Fitting a nanobody to a YkuS family protein

The site on this YkuS family protein from Desulfotomaculum copahuensis mixes greasy strands with loops that carry charges and exposed backbone. A binder has to cover the nonpolar surface without stranding the polar groups beside it. Both the structures and the binding outcomes here are computer predictions, and neither has been measured.

Target sequence: MTMKKIAVEDGLAAVRDLLLENGYQVTGPAGAGTADAIVVTGLDNNMMNRQDIASRAVVIEASGKTPREVLSRIQEIS

Starting nanobody: DVQLQASGGGSVQAGGSLRLSCVASQNLDNFFELGWYRQVPGSQRERVALIVGGVTLYAGSVEGRFTISRDNAKNSIYLQMNNLKPEDSAVYYCRAKSSPSYWGQGTQVTVSS

Computed backbone of the complex, before any changes:
């Protein structure tokens, strides 16, 4: 499987730009439901990831990470 | 310009169920996060259940008891709350996050022993 489409939360322009430079398609909120990964901030460690009904996107918490670290995570799971 | 209207709160006995609803004035696909938060007086709002780009996430304290869902045709998000406990008593707020975030007005949930 090839990870192609990444949804990136507003305000993470450096992440978005780096992903675009590395050949990923980047979308805003309207495309998030069909994205392969979703990059967001503000999730805490106590939120449990429940993969209910047809969810196939990987959620990546960007807080505390550099754009390069976010890119590396996406490449690791591609 | 985005309005969220929360409803469905009320009083129930412990072990009971409630279903909260929140109607948005815009398409739900405009938002990266849709969710329910709750707050008791004197505390910060805490995350309860979120939909982030189609992925559902829950606080550990409600996992297995609460279910978040959405109906895009009605611009609505829901929180089904089962097996309610007194510690679930709070004002529940829906949220639609973009830039900026939008919040509903809150709906009170009270669970009696």
């Amino acid at each position: 499987m090839t990870m192609k489409k990444i949804a990136v939360e507003d305000g993470l322009a450096a992440v978005r730009d780096l992903l675009l430079e590395n050949g990923y398609q980047v979308t805003g909120p309207a495309g998030a439901g069909t994205a392969d990964a979703i990059v967001v901030t503000g999730l805490d460690n106590n939120m449990m990831n429940r993969q209910d009904i047809a969810s196939r996107a990987v959620v990546i918490e960007a807080s505390g990470k550099t754009p390069r670290e976010v890119l590396s995570r996406i490449q690791e799971i591609s | 310009d985005v309005q969220l209207q929360a409803s469905g709160g009320g009083s129930v006995q412990a072990g009971g169920s409630l279903r909260l609803s929140c109607v948005a004035s815009q398409n739900l696909d405009n938002f990266f996060e849709l969710g329910w938060y709750r707050q008791v007086p004197g505390s910060q709002r805490e995350r309860v259940a979120l939909i982030v780009g189609g992925v559902t996430l829950y606080a550990g304290s409600v996992e297995g008891r609460f279910t978040i869902s959405r109906d895009n045709a009605k611009n609505s998000i829901y929180l089904q709350m089962n097996n309610l406990k007194p510690e679930d008593s709070a004002v529940y707020y829906c949220r639609a996050k973009s830039s900026p975030s939008y919040w509903g007005q809150g709906t009170q949930v009270t669970v009696s022993s």

Numbering runs sequentially along each chain and follows no antibody scheme. Each mutant is made from, and compared with, the working design, meaning the best one so far.

What does G54L do in the binder's CDR2, where the glycine only grazes target S55? Predicted affinity stays about the same, and the mutation is not kept. The leucine rests on target G33, and binder V52 picks up target I38, but these contacts seem to add little.

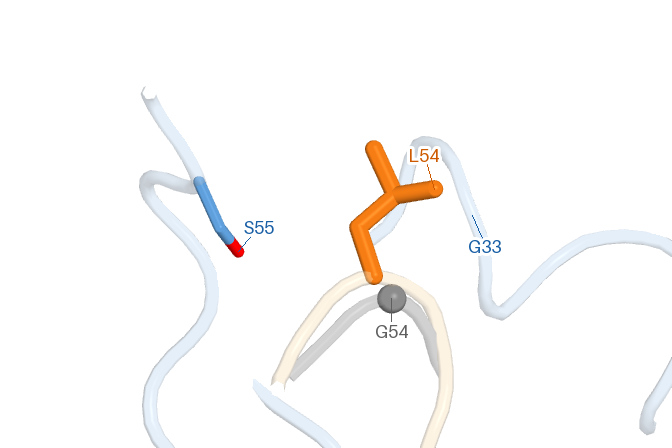
G54L beside target G33 and S55, with the old side chain in gray, the new one in orange and target residues in blue. Only one of the repeated predictions is pictured each time, with dashes for its possible hydrogen bonds; the text counts only contacts that most of the models share.

How do T56A and L57I fare together in CDR2? Binder T56 hydrogen-bonds to target D52, and L57 lies against target L43 and M47. Predicted affinity decreases, and the pair is dropped. The mutant has no reliable modelled pose. Alanine lacks the hydroxyl and isoleucine branches closer to the backbone, so either could be responsible.

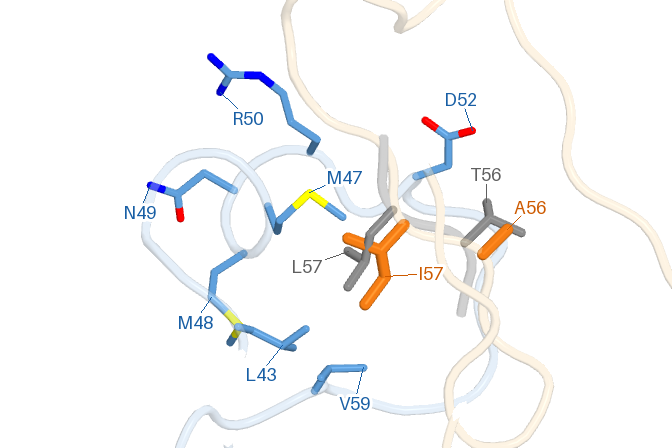
L57I and T56A near target L43, M47, R50 and D52.

What about S99N in CDR3, where the serine brushes target D10? There is no real change in predicted affinity, so serine stays. The asparagine finds no lasting partner, which suggests that this position lies at the fringe of the interface.

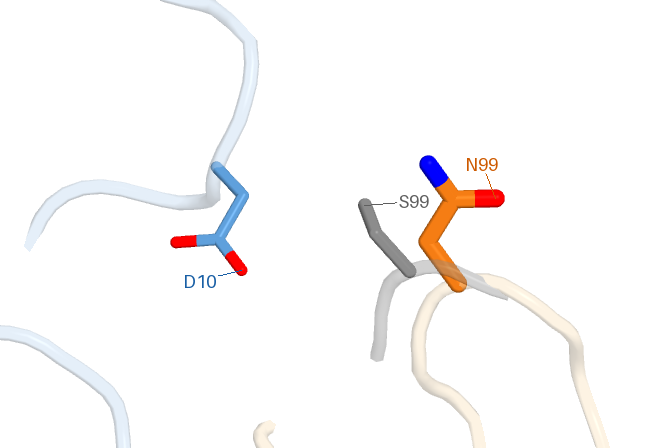
S99N near target D10.

What follows from L57R with S98A? Binder L57 sits on target L43 and M47, while S98 in CDR3 makes no consistent contact. Predicted affinity decreases sharply, and both are discarded. No dependable pose emerges. A charge against a nonpolar patch is the likelier culprit, though the mutations are not separated.

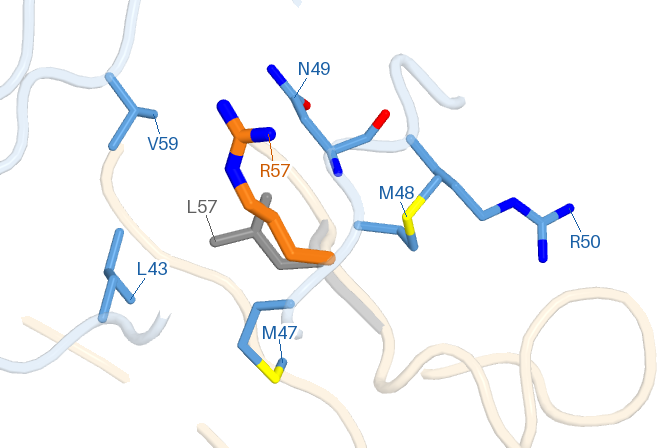
L57R, laid onto the working design's pose, near target L43, M47 and R50.

How does the binder respond to G53N and K97R? G53 in CDR2 lightly touches target A32, G33 and I38. K97 in CDR3 forms a salt bridge with target E9 and a hydrogen bond to the backbone of target T41. The result is a large decrease in predicted affinity, and neither is kept. The complex cannot be modelled with confidence. Asparagine may crowd the glycine's space, or arginine may keep the charge but miss the lysine's geometry.

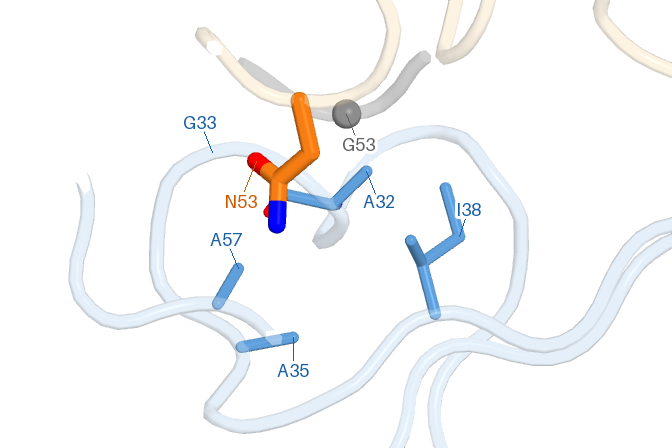
G53N among target A32, G33, A35, I38 and A57.

What does S99H make of the serine's glancing contact with target D10? Predicted affinity holds roughly level, and the working design is unchanged. The histidine ring does settle against D10, but covering a probably exposed aspartate appears to be worth little.

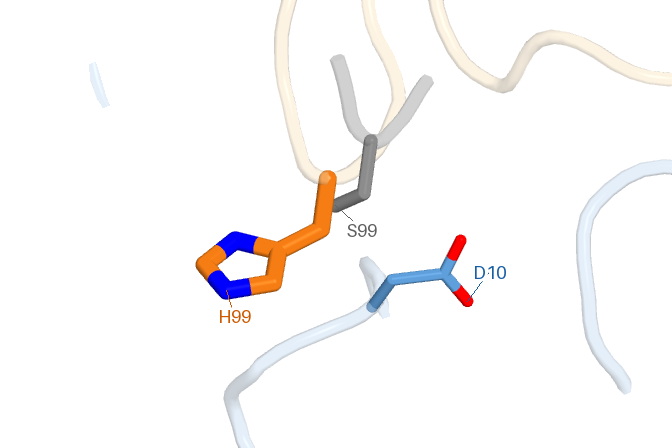
S99H near target D10.

What happens with L57Q alone, replacing the leucine that meets target L43 and M47? Predicted affinity decreases steeply, so leucine remains. No convincing pose is found. Glutamine is similar in size but polar, so the patch probably needs a hydrocarbon partner. That would also fit the mutant carrying arginine here.

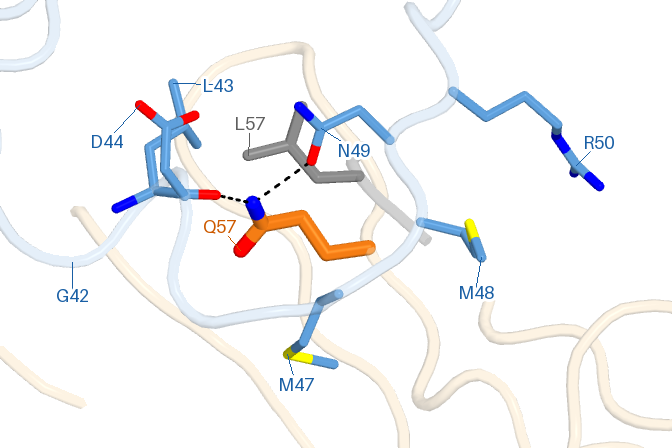
L57Q near target L43, D44, M47 and M48.

What is the effect of F32S in CDR1? The phenylalanine nestles among target A7, V8, E9, G28, P29 and I38. A large decrease in predicted affinity rules the mutation out. The model no longer places the binder with any certainty. A small polar serine presumably leaves this mostly nonpolar hollow unfilled.

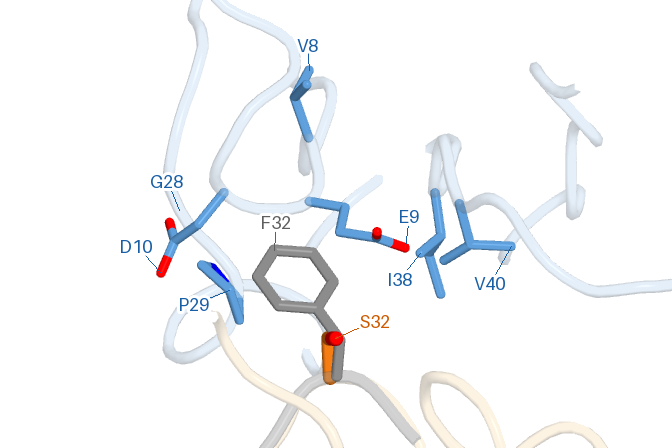
F32S among target V8, E9, G28, P29 and I38.

And N30W, also in CDR1, where the asparagine skims target P29? Predicted affinity is essentially unchanged, and the mutation is set aside. Tryptophan only skims P29 as well, so its extra bulk probably has no target surface within easy reach.

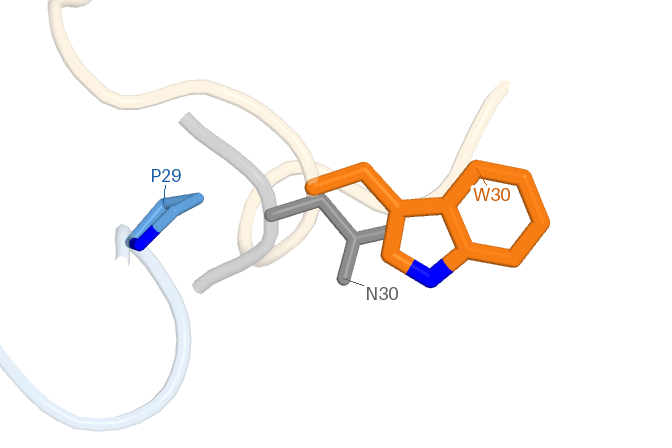
N30W near target P29.

What comes of pairing G54T with S99N, at binder positions that just reach target S55 and D10, respectively? Predicted affinity hardly moves, and the starting sequence remains the working design. Threonine lies on target G33 and binder V52 gains target I38, as with G54L, while N99 again has no stable contact. Both positions look tolerant.

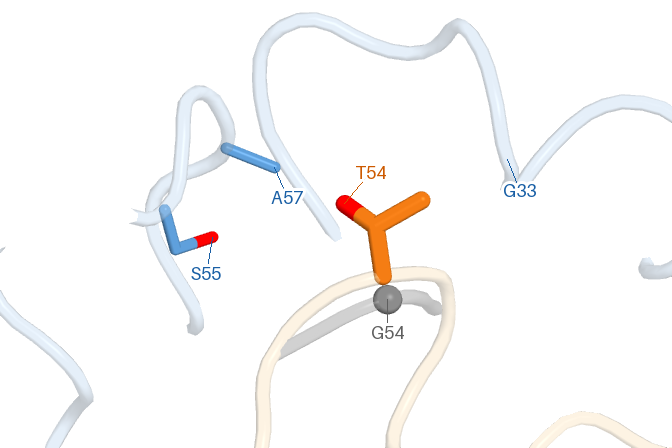
G54T near target G33, S55 and A57.

How does K97N perform in place of the lysine that bonds to target E9 and the T41 backbone? Predicted affinity decreases, and lysine is retained. The mutant's pose is uncertain. Asparagine is shorter and neutral, so it cannot form the salt bridge and may not reach the backbone.

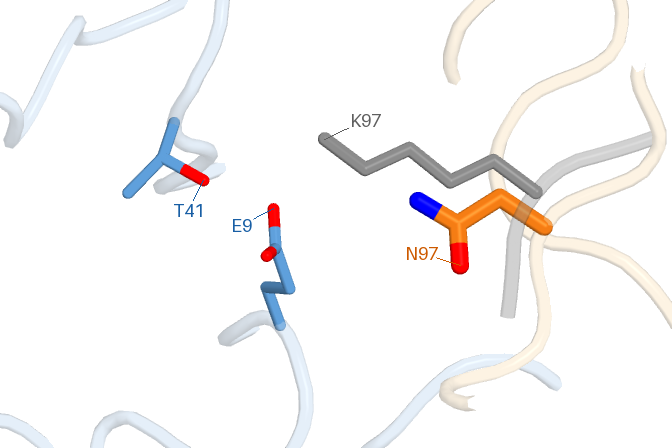
K97N near target E9 and T41.

What do F32M and G54L do together? Binder F32 fills the hollow around target V8, P29 and I38, and G54 grazes target S55. Predicted affinity increases, and both mutations enter the working design. Methionine keeps target A7, V8, P29 and I38, though not E9 or G28 in this model. L54 rests on target G33, binder V52 gains target I38, and binder K97 adds a hydrogen bond to target T41. G54L alone made little difference, which points to the methionine or to the combination. Unlike serine, a flexible nonpolar chain can still fill the hollow, and it may let its neighbors seat better.

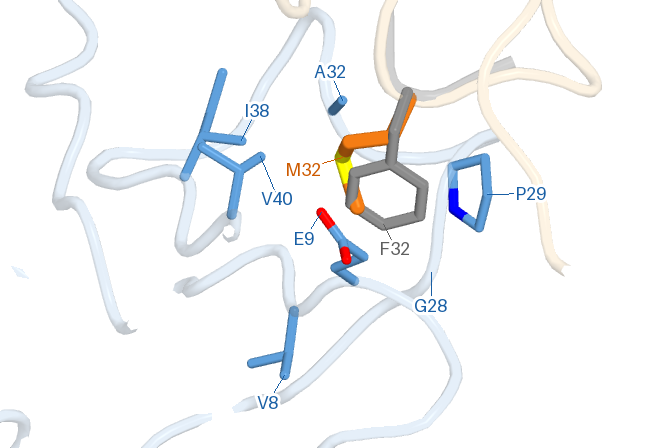
F32M among target V8, E9, P29, I38 and V40.

What about E33Q in CDR1, where the glutamate makes only faint contact with target T41 and L43? Predicted affinity increases, and the mutation is carried forward. Glutamine hydrogen-bonds to target E9 and the T41 backbone, and leans on target V40. Binder D29 also gains a backbone-to-backbone hydrogen bond with target A30, and framework R47 packs against target G42. The likely reason is that a negative charge near E9 gives way to an amide of the same size that can donate hydrogen bonds.

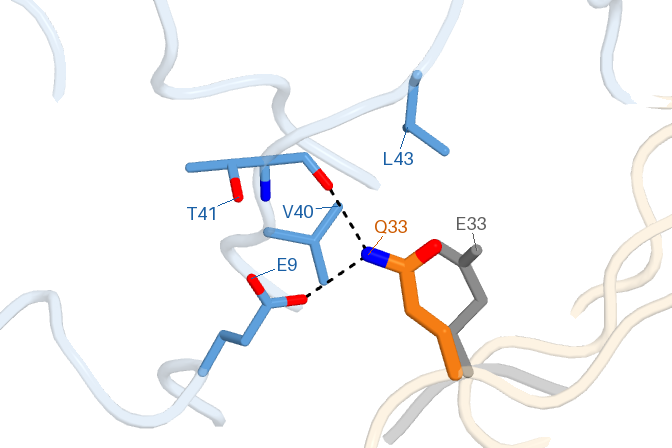
E33Q beside target E9, V40, T41 and L43.

How does V52I play out in CDR2, where the valine now touches target I38 and V59? The mutant shows an increase in predicted affinity and becomes the working design. Isoleucine keeps I38 and trades V59 for target V40 and L43. Binder D29 now packs on target A30, while binder R47 loses its packing on target G42. The added carbon probably fills this greasy surface more snugly.

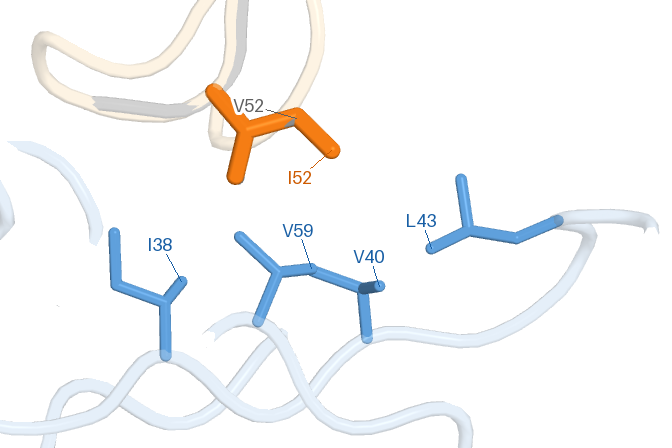
V52I among target I38, V40, L43 and V59.

What does K97L do, given the lysine's salt bridge to target E9 and hydrogen bonds to target T41? Predicted affinity decreases, so the mutation is not adopted. Leucine lies against E9 but makes none of those polar bonds. Together with K97N, this suggests that the position relies on a long, positively charged side chain.

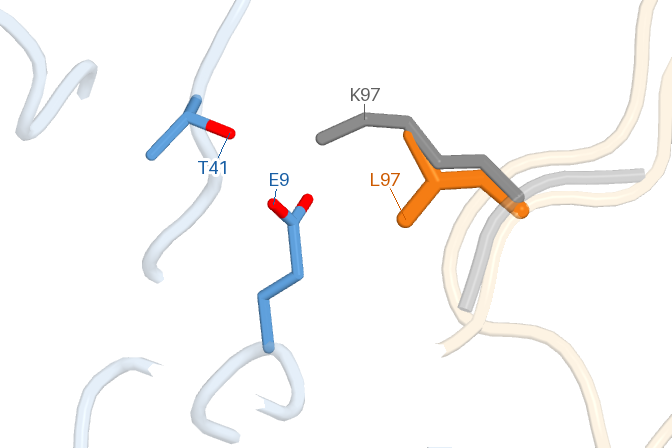
K97L near target E9 and T41.

What results from Q33I with I52L? Binder Q33 bonds to target E9 and the T41 backbone and touches V40, while binder I52 covers target I38, V40 and L43. Predicted affinity decreases, and both mutations are left behind. I33 keeps only the V40 contact, and L52 holds I38 and V40 but loses L43. Missing hydrogen bonds, a poorer nonpolar fit or both could explain the result.

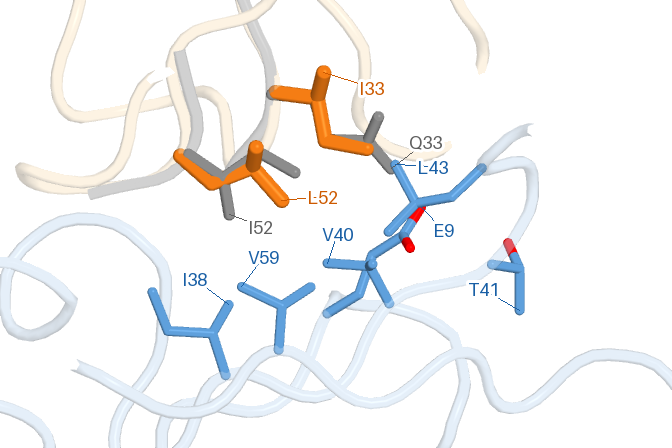
I52L and Q33I near target E9, I38, V40, T41 and L43.

The best design overall carries F32M, E33Q, V52I and G54L. Its predicted affinity is far higher than that of the start, and its interface is modelled with confidence.

Final nanobody: DVQLQASGGGSVQAGGSLRLSCVASQNLDNFMQLGWYRQVPGSQRERVALIIGLVTLYAGSVEGRFTISRDNAKNSIYLQMNNLKPEDSAVYYCRAKSSPSYWGQGTQVTVSS

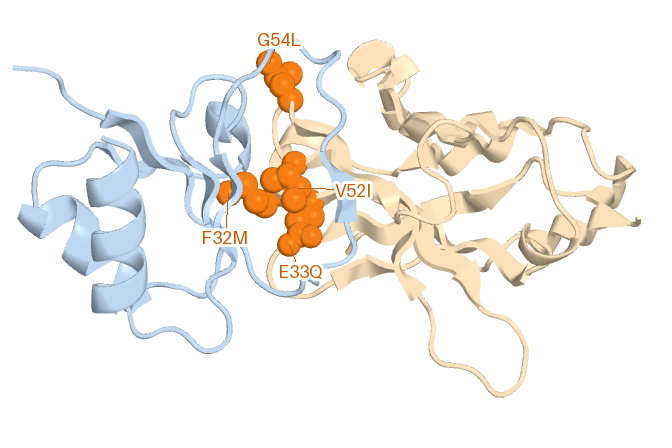
The whole final complex, with the target in pale blue, the binder in pale orange and the side chains that differ from the start as orange spheres.

For this target, the predictions favor nonpolar side chains at binder positions 32, 52 and 57. Methionine at 32 suits the hollow around target V8, P29 and I38. Isoleucine at 52 spans target I38, V40 and L43, and leucine at 57 covers target L43 and M47. Beside them, target E9 and T41 call for hydrogen-bond donors, supplied by a neutral glutamine at binder 33 and a charged lysine at binder 97.

Other contacts support the final model but are not tested individually. Binder R47 forms a salt bridge with target D44, and binder T56 and Y58 pair backbone to backbone with target R50 and M48, respectively. Binder positions 30, 54 and 99 accept the substitutions tried, with little predicted gain on their own.

The predictions argue against a small polar residue at binder 32, a polar one at 57, an acid at 33 and a neutral one at 97. Even the conservative L57I, K97R and I52L deserve caution, since each appears only in a double mutant with lower predicted affinity.